# Designing a Three-Helix Minibinder Against a Collagen Triple Helix Repeat Family Protein

Let me start with an arginine. It sits in a strand of the target, while nearly everything else around it at this site is loop, and much of that loop is greasy: leucines, valines, alanines, a proline. It is also the site's one positively charged side chain, with a few acidic residues for company. So a binder here has two jobs: cover an oily surface, and place its charges with care.

The target is a collagen triple helix repeat family protein from Eubacteriales, and the binder is a small bundle of three helices. Nobody has measured any of these binding effects; the structures and the outcomes alike are computed. Whether any of these designs binds in reality is unknown.

Target sequence: MTGATGVGIAEYAYIYNLGLQVVPIEADISFSNNGVILGNITHALGTAPIILGDAGTYSIWFNASCNEPNQFALFQNGAAVAGAIYGSGAGTQPNPGMVMVIANAGDVLTLRNHSSAAAVTLQTLAGGTQSNADAAILIQKMT

Starting design: SKEKVERYMKKARKLYELHGDINEIKNNIKVVKMQIEQTEEKLKDTDLSPKLRRRMEDDLELFQEILKKLEEFLKEVEAQQ

The predicted pose of the binder on its target:
């Protein structure tokens, strides 16, 4: 028996930062750019918060690439999401993470320098001359 | 620390050398100002441990110096226009 014919994911967002940023401990990454966004997900350029306008279950992938060893966590309404604290034990490495969250309409997501030893520097010009996406978040509403 | 300020500014100058885009400097200033505001707001929490408070205060001093240097750099670039 095959499952019901599904529709594609109707709400999604790619939000990222290009360029130089130092993120203090317990502060949130500011994202300079919006990529493709469809649905009721909003983000003002150069700010930290991302607003999930609709309730649902969201699949979220994120990365912070820093010069320093670090821990970053996805925060939802100012609280760390369970299982979404990710670390890199060495500098100059990406620190990717992923998590599923259940959200209410209007919930606020941020990506926070949580529990690192100090402020961290997002690594731009990594391996080259272009501003790279040194922090990014990919959001897909699953239901 | 002074070393972090120097490393930050070296990268900021290299970005301008490579891209020639004054808006990148302006955007960096906006980001640093926002980080200062976030840190100042967090320092209002009376329940911060002494160690965490000290680290946040050090971060604030770092960003204040970076902001000063970025504003000087912006003026330097504007004078070249």
């Amino acid at each position: 028996m095959t499952g019901a014919t599904g529709v594609g994911i109707a709400e999604y967002a790619y939000i990222y930062n290009l360029g130089l940023q130092v993120v203090p401990i317990e502060a949130d990454i500011s994202f300079s750019n919006n990529g493709v966004i469809l649905g009721n997900i909003t983000h003002a350029l150069g700010t930290a918060p991302i607003i999930l306008g609709d309730a649902g279950t969201y699949s979220i992938w994120f990365n912070a690439s820093c010069n320093e060893p670090n821990q970053f966590a996805l925060f939802q309404n100012g609280a760390a999401v369970a299982g979404a604290i990710y670390g890199s034990g060495a500098g100059t490495q990406p620190n990717p993470g992923m998590v599923m969250v259940i959200a209410n309409a209007g919930d606020v997501l941020t990506l926070r320098n949580h529990s690192s030893a100090a402020a961290v520097t997002l690594q731009t010009l990594a391996g080259g001359t272009q501003s790279n996406a040194d922090a990014a978040i990919l959001i897909q509403k699953m239901t | 620390s002074k070393e972090k300020v120097e490393r930050y500014m070296k990268k900021a100058r290299k970005l301008y050398e490579l891209h020639g885009d004054i808006n990148e400097i302006k955007n960096n200033i906006k980001v640093v100002k926002m980080q200062i505001e976030q840190t100042e707001e967090k320092l209002k929490d009376t329940d911060l441990s002494p160690k965490l408070r000290r680290r946040m205060e050090d971060d604030l001093e770092l960003f204040q110096e970076i902001l000063k240097k970025l504003e000087e750099f912006l003026k330097e670039v504007e004078a070249q226009q």

The arginine is Arg112. In the starting model, helix 1 of the binder runs along the target's Leu20, Thr124, Leu125 and Thr129. Helix 2 covers Gln21, Gly46 and the stretch near Glu26, and helix 3 leans on Val22, Pro24 and Ile25. Each trial below changes the running best, which at first is this starting design.

## Trial 1: Glutamate in place of Tyr8, tyrosine in place of Glu24, serine in place of Thr39

All told, the variant with these three edits is predicted to bind the target much more weakly, so the starting design stays the running best. Tyr8, on helix 1, packs on the target's Leu20 and Val22. Glu24 only grazes Ser131 and Thr39 only grazes Pro24, both from helix 2. The model finds no placement of the variant it can trust, so the new contacts are unknown. A likely contributor is the negative charge of Glu8, a poor match for two oily target residues, but the three edits came together and none can be blamed alone.

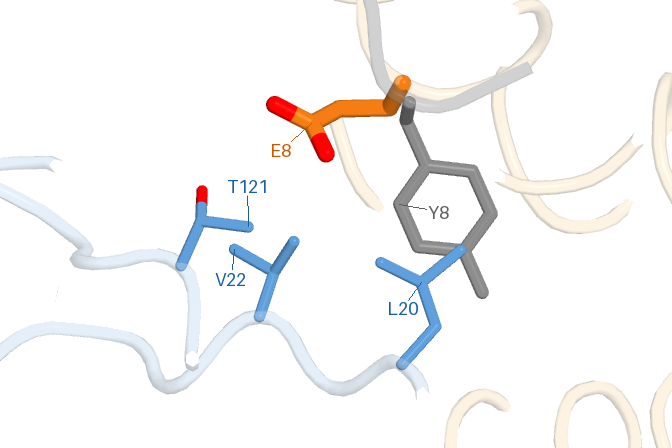
Glutamate in place of the binder's Tyr8, laid onto the earlier design's pose near target residues Leu20, Val22 and Thr121; the old side chain is gray, the new one orange and the target's residues blue. Here and below, any dashes link polar atoms that lie close in one sampled model; the text goes by what most predictions agree on, which may be fewer bonds.

## Trial 2: Methionine in place of Tyr8, histidine in place of Lys42, alanine in place of Asp59

The predicted effect of this trio on binding is unfavorable, and the running best is unchanged. Tyr8 again gives up its ring, this time for a flexible oily chain. Lys42, on helix 2, hydrogen-bonds to the backbone of the target's Glu26, and Asp59, on helix 3, packs on Pro24. Once more no reliable pose emerges. Alanine is too short to reach as far as aspartate does, which may cost something at position 59, but the trial cannot separate the three edits.

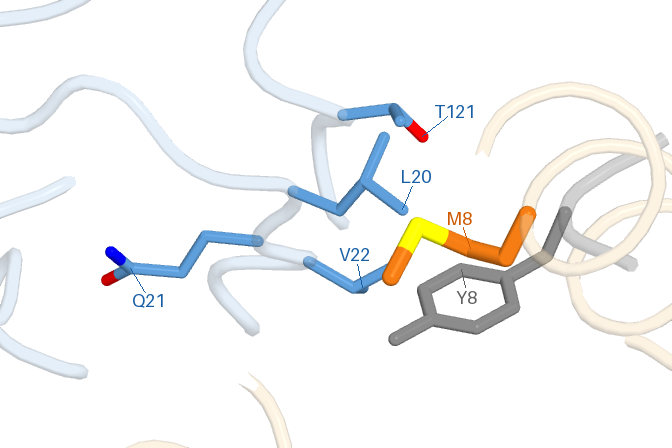
Methionine in place of the binder's Tyr8, with target residues Leu20, Gln21, Val22 and Thr121.

## Trial 3: Tyrosine in place of Lys42, isoleucine in place of Asp59

Checked in silico, this pair looks like a severe binder downgrade, and the starting design is kept. Both edits swap a charged side chain for a bulkier or oilier one: Lys42 at the backbone of the target's Glu26, Asp59 against Pro24. With no dependable pose for the variant, we cannot say which contacts survive. One inference is that isoleucine, which cannot hydrogen-bond through its side chain, suits position 59 poorly. How much of the loss belongs to Tyr42 remains open.

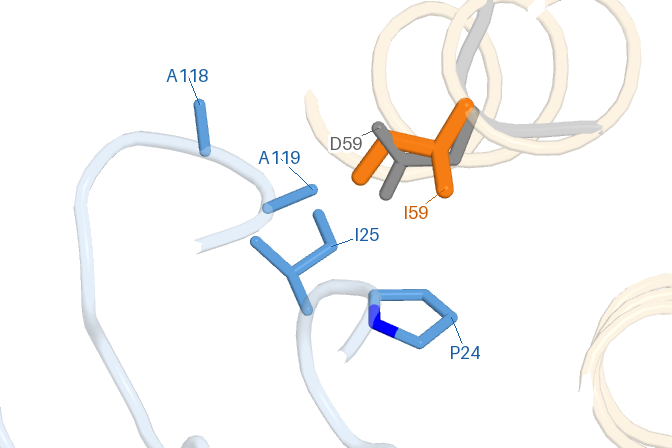
Isoleucine in place of the binder's Asp59, laid onto the earlier design's pose, with target residues Pro24, Ile25, Ala118 and Ala119.

## Trial 4: Leucine in place of Phe63

Now, when it comes to leucine in place of Phe63, predicted binding gets much better, and this variant becomes the running best. Phe63 sits on helix 3, packed on the target's Val22 and Pro24, and Leu63 packs on the same two residues. Elsewhere, the binder's Gln38 now packs on Ala27 and Asp59 on Ala119. Perhaps the smaller, still oily side chain lets the helices settle closer. That is an inference, and the contacts alone do not account for so large a gain.

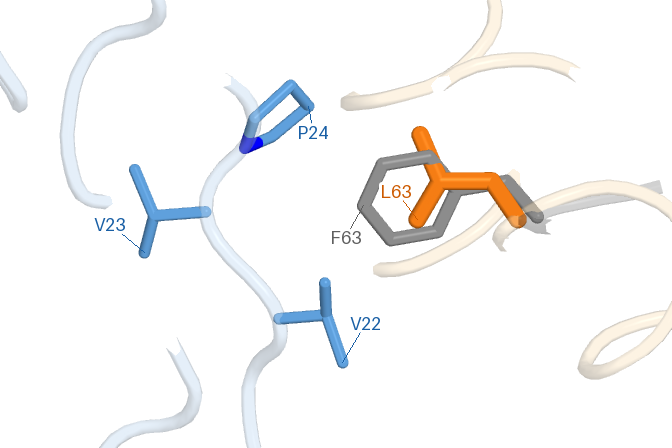
Leucine in place of the binder's Phe63, with target residues Val22, Val23 and Pro24.

## Trial 5: Arginine in place of Lys14, arginine in place of Gln38, histidine in place of Met56

Following these three edits, the target is expected to be bound about as well as by the running best, which therefore stands. Arg14 keeps the packing of Lys14 on the target's Leu125. Gln38 had packed on Ala27 and hydrogen-bonded to the backbone of Asp28; Arg38 makes only glancing contact with Asp28, Ser30 and Ala48. His56 holds Ile25 but lets go of Glu26. In exchange, the binder's Arg55 gains hydrogen bonds to the backbone of Ser116 and Ala117. Gains and losses may simply offset each other.

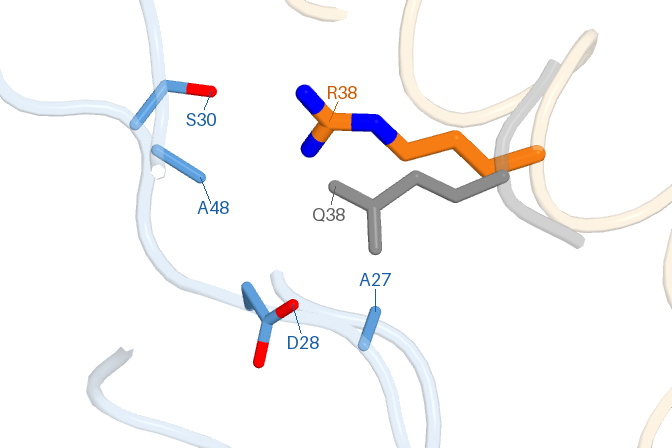
Arginine in place of the binder's Gln38, with target residues Ala27, Asp28, Ser30 and Ala48.

## Trial 6: Alanine in place of Asn28, tyrosine in place of Met56

All told, the variant with this pair is predicted to bind the target no differently, and the running best carries on. Asn28, on helix 2, had only brushed the target's Leu20, while the small, oily Ala28 packs on it. Tyr56 covers Ile25 and Glu26 just as Met56 did. Around them, Arg55 again picks up the backbone of Ser116 and Ala117, while Gln35 loses its hydrogen bond to Gln21 and Gln38 leaves Ala27. Position 56 seems able to hold its ground with either a flexible chain or a ring.

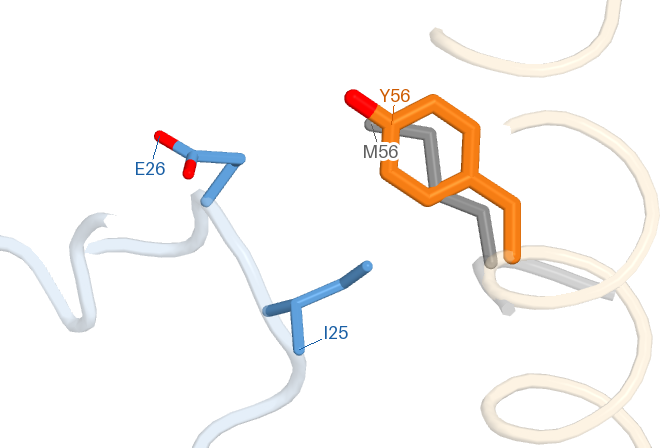
Tyrosine in place of the binder's Met56, with target residues Ile25 and Glu26.

## Trial 7: Arginine in place of Gln38

The predicted effect of this edit on binding is null, so the running best does not move. Here Arg38 stands alone. It gives up the packing on the target's Ala27 and the hydrogen bond to the backbone of Asp28, and takes a hydrogen bond to Ser30 instead. Leu63 also loses its packing on Pro24. One polar contact has replaced another, which may be why little changes. Notice that Arg38 does not pair with the negative charge of Asp28 in this model.

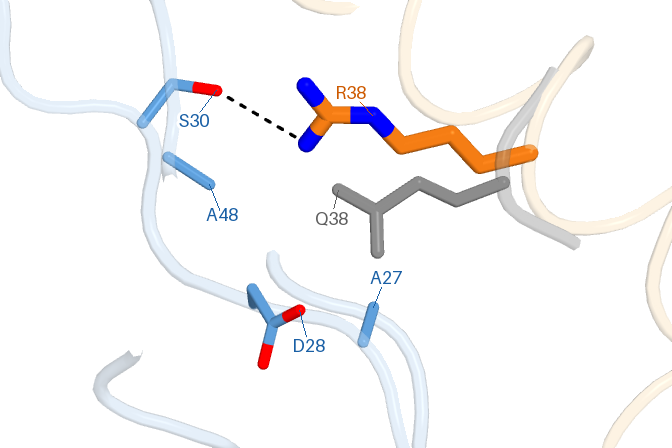
Arginine in place of the binder's Gln38, with target residues Ala27, Asp28, Ser30 and Ala48.

## Trial 8: Arginine in place of Lys14

Checked in silico, arginine in place of Lys14 looks like a wash, and the running best is kept. The side chain packs on the target's Leu125 before and after. Both residues are long and positively charged, so a small effect is what one would expect from such a conservative swap.

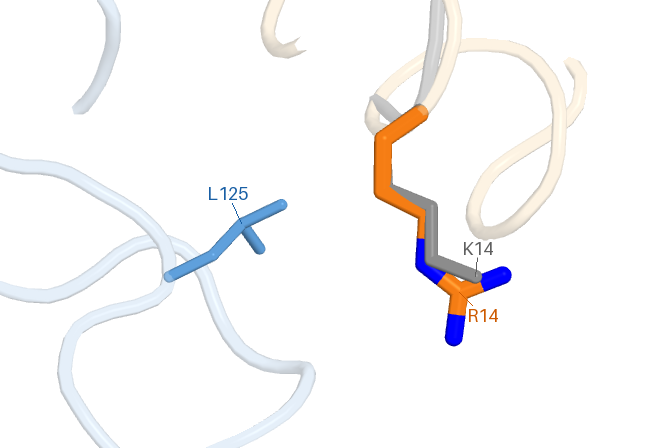
Arginine in place of the binder's Lys14, with target residue Leu125.

## Trial 9: Isoleucine in place of Leu15, methionine in place of Gln35

Now, when it comes to this pair, predicted binding stays where it was, and so does the running best. Ile15 keeps the target's Leu20 and Leu125 but loses Thr124. Gln35, on helix 2, had hydrogen-bonded to Gln21 and to the backbone of Asp28 while packing on Pro24. Met35 cannot make those side-chain hydrogen bonds; it packs on Gln21 and Pro24. Added oily contact may be paying for the lost polar ones, though the two edits were not tested apart.

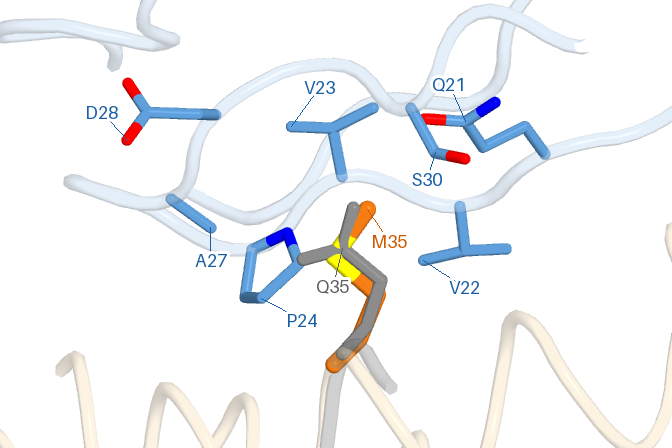
Methionine in place of the binder's Gln35, with target residues Gln21, Val22, Val23, Pro24, Ala27, Asp28 and Ser30.

## Trial 10: Alanine in place of Arg7, glycine in place of Met56

Following these two edits, the target is expected to be bound worse than by the running best, which stays in place. Arg7 had packed on the target's Asn67, and Ala7 holds no steady contact. Met56 had covered Ile25 and Glu26, and glycine, with no side chain to offer, covers neither. Asp59 also loses Ala119, and Leu63 loses Pro24. Lost packing is the plain inference, but the shares of the two edits are unknown.

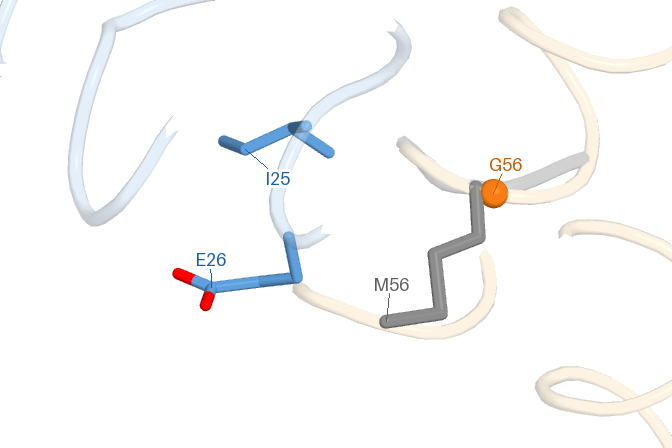
Glycine in place of the binder's Met56, with target residues Ile25 and Glu26.

## Trial 11: Histidine in place of Met34, lysine in place of Gln38, asparagine in place of Asp59

All told, the variant with these three edits is predicted to bind about as tightly as the running best, which is retained. His34 trades packing on the target's Gly46 and Thr47 for a hydrogen bond to Ser30. Lys38 finds no lasting partner. Asn59 still packs on Pro24 and hydrogen-bonds to the backbone of Ile25, but loses both its packing on Ala119 and its hydrogen bond to the backbone there. Arg55 gains the backbone of Ser116 and Ala117, which may help to balance the account.

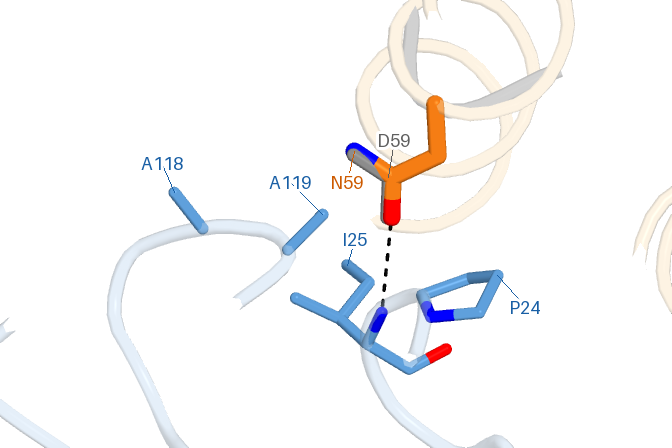
Asparagine in place of the binder's Asp59, with target residues Pro24, Ile25, Ala118 and Ala119.

## Trial 12: Tyrosine in place of Lys42

The predicted effect of this edit on binding is unfavorable, and the running best remains. This is the Lys42 edit on its own. Tyr42 still packs on the target's Glu26 and hydrogen-bonds to its backbone, and it no longer brings a positive charge near Arg112. Yet the neighboring Gln38 loses its hydrogen bond to the backbone of Asp28. The broad ring may crowd this polar corner, though the contacts give only a faint hint of it.

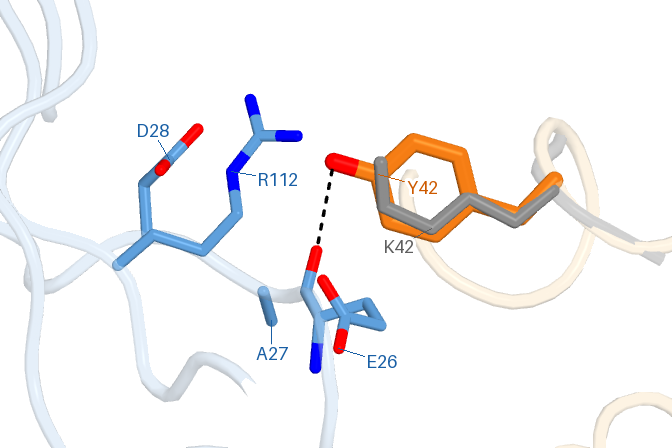
Tyrosine in place of the binder's Lys42, with target residues Glu26, Ala27, Asp28 and Arg112.

## Trial 13: Histidine in place of Tyr8

Checked in silico, histidine in place of Tyr8 looks neutral, and the running best keeps its tyrosine. His8 still packs on the target's Leu20 but no longer on Val22. Meanwhile the binder's Asn28 gains a hydrogen bond to the backbone of Leu20. Histidine is also a flat aromatic ring, only smaller, which may be why it can stand in.

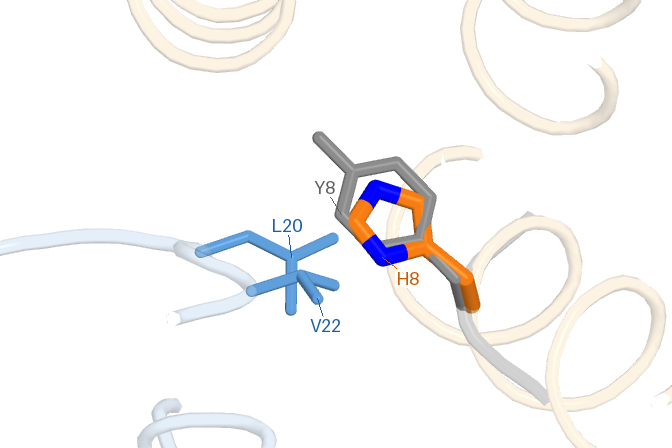
Histidine in place of the binder's Tyr8, with target residues Leu20 and Val22.

## Trial 14: Leucine in place of Lys14, isoleucine in place of Leu18, glutamate in place of Asp59

Now, when it comes to this trio, predicted binding gets worse, and the running best is left alone. Leu14 packs on the target's Leu125 as Lys14 did. Ile18 keeps Thr129 but drops Leu125. Glu59 retains the contacts of Asp59 and adds packing on Ile25, while Leu63 loses Pro24. Glutamate is one carbon longer than aspartate, and that may disturb a close fit, but the contacts don't settle the matter and the edits cannot be untangled.

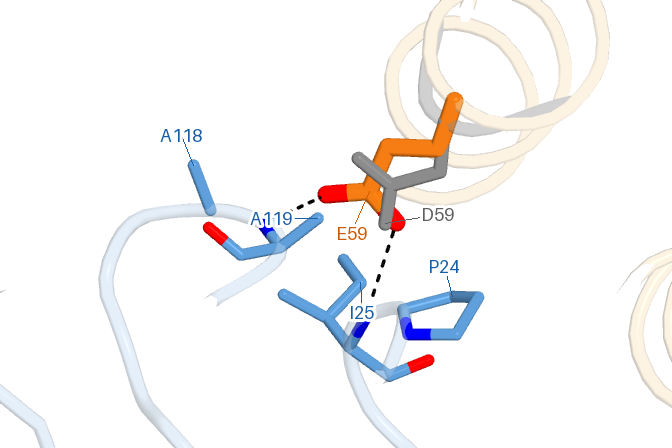
Glutamate in place of the binder's Asp59, with target residues Pro24, Ile25, Ala118 and Ala119.

## Trial 15: Arginine in place of Lys14, arginine in place of Gln38, asparagine in place of Lys42

Following these three edits, the target is expected to be bound better than by the running best, so this variant takes over that role. Arg14 packs on the target's Leu125 as before. Arg38 now forms a salt bridge with Asp28, hydrogen-bonds to the backbone of Glu26 and packs on Ala27, despite lying near the like charge of Arg112. Asn42 keeps the hydrogen bond to the backbone of Glu26 without a positive charge of its own. Neither arginine helped alone, so the gain may come from Asn42 or from the combination; asparagine was not tried by itself.

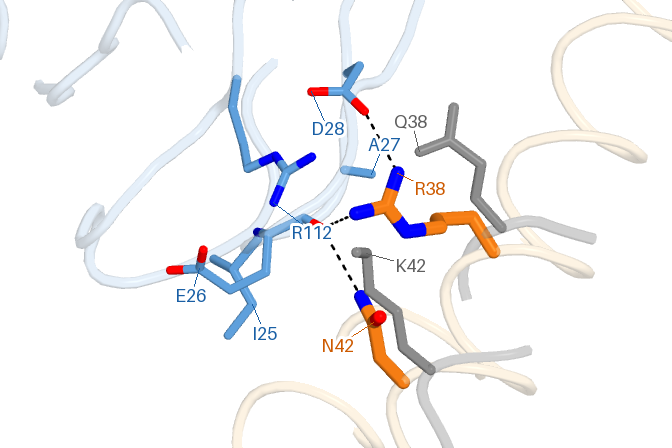
Arginine in place of the binder's Gln38 and asparagine in place of its Lys42, with target residues Ile25, Glu26, Ala27, Asp28 and Arg112.

## Trial 16: Phenylalanine in place of Lys4, glutamine in place of Arg14

All told, the variant with this pair is predicted to bind the target more strongly, and it becomes the running best. Lys4, near the start of helix 1, had a salt bridge with the target's Glu68 and a hydrogen bond to the backbone of Ala119. Phe4 gives up both and packs on Val22, Glu68, Ala119 and Val120. Tyr8 gains Gln21 and Thr121, while Gln14 hardly meets Leu125. A large oily ring plausibly suits this mostly oily patch better than a charge does, although the two edits were never separated.

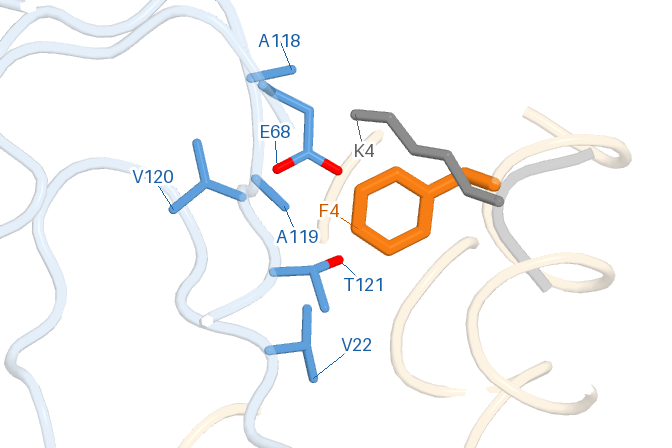
Phenylalanine in place of the binder's Lys4, with target residues Val22, Glu68, Ala118, Ala119, Val120 and Thr121.

## Trial 17: Serine in place of Lys11

The predicted effect of this edit on binding is unfavorable, and the running best holds. Lys11, on helix 1, packs along the target's Leu20, Thr124 and Leu125. The much shorter Ser11 reaches only Leu20. Tyr8 also loses Gln21 and Thr121, and Val31 loses Ser30. The simplest inference is that position 11 needs the length of lysine to cover the surface.

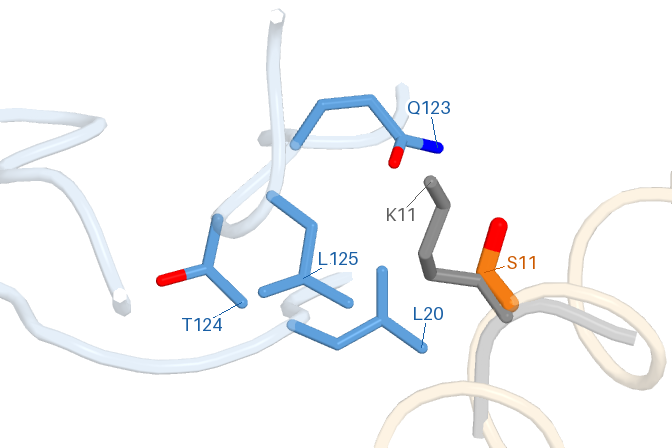
Serine in place of the binder's Lys11, with target residues Leu20, Gln123, Thr124 and Leu125.

## The overall best

The best design overall is the one from trial 16. It is predicted to bind far better than the starting design, from which it differs by Phe4, Gln14, Arg38, Asn42 and Leu63.

Final design: SKEFVERYMKKARQLYELHGDINEIKNNIKVVKMQIERTEENLKDTDLSPKLRRRMEDDLELLQEILKKLEEFLKEVEAQQ

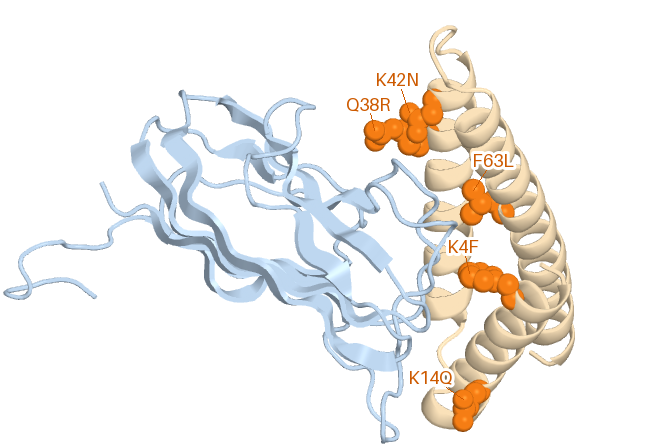
The whole final complex, with the target in pale blue, the binder in pale orange, and the side chains that differ from the start as orange spheres.

## What this target wants from a binder

The predictions favor an oily face on helix 1. Position 4 looks best with a large aromatic side chain against Val22, Ala119 and Val120, though that edit arrived with another. Position 8 accepts tyrosine or histidine; glutamate and methionine appeared only in losing combinations. Position 11 wants a long side chain, since serine alone costs binding. Leucines at 15 and 18 cover Leu125 and its neighbors, and isoleucine at 15 was tolerated alongside another edit. Position 14 is forgiving: lysine and arginine are equivalent there.

On helix 2, the polar corner near Glu26, Asp28 and Arg112 favors hydrogen bonds and well-placed charge. Arginine at 38 together with asparagine at 42 is the favored pairing, while arginine at 38 alone changes little. Tyrosine at 42 is best avoided.

On helix 3, leucine at 63 is the clearest single gain. Position 56 takes methionine, and in mixed trials histidine or tyrosine did no harm; glycine, which leaves Ile25 and Glu26 uncovered, is a risk. Aspartate at 59 is the safe choice beside Pro24, Ile25 and Ala119. Asparagine was tolerated in company, whereas alanine, isoleucine and glutamate all came in weaker combinations, so the case against each is suggestive rather than proven.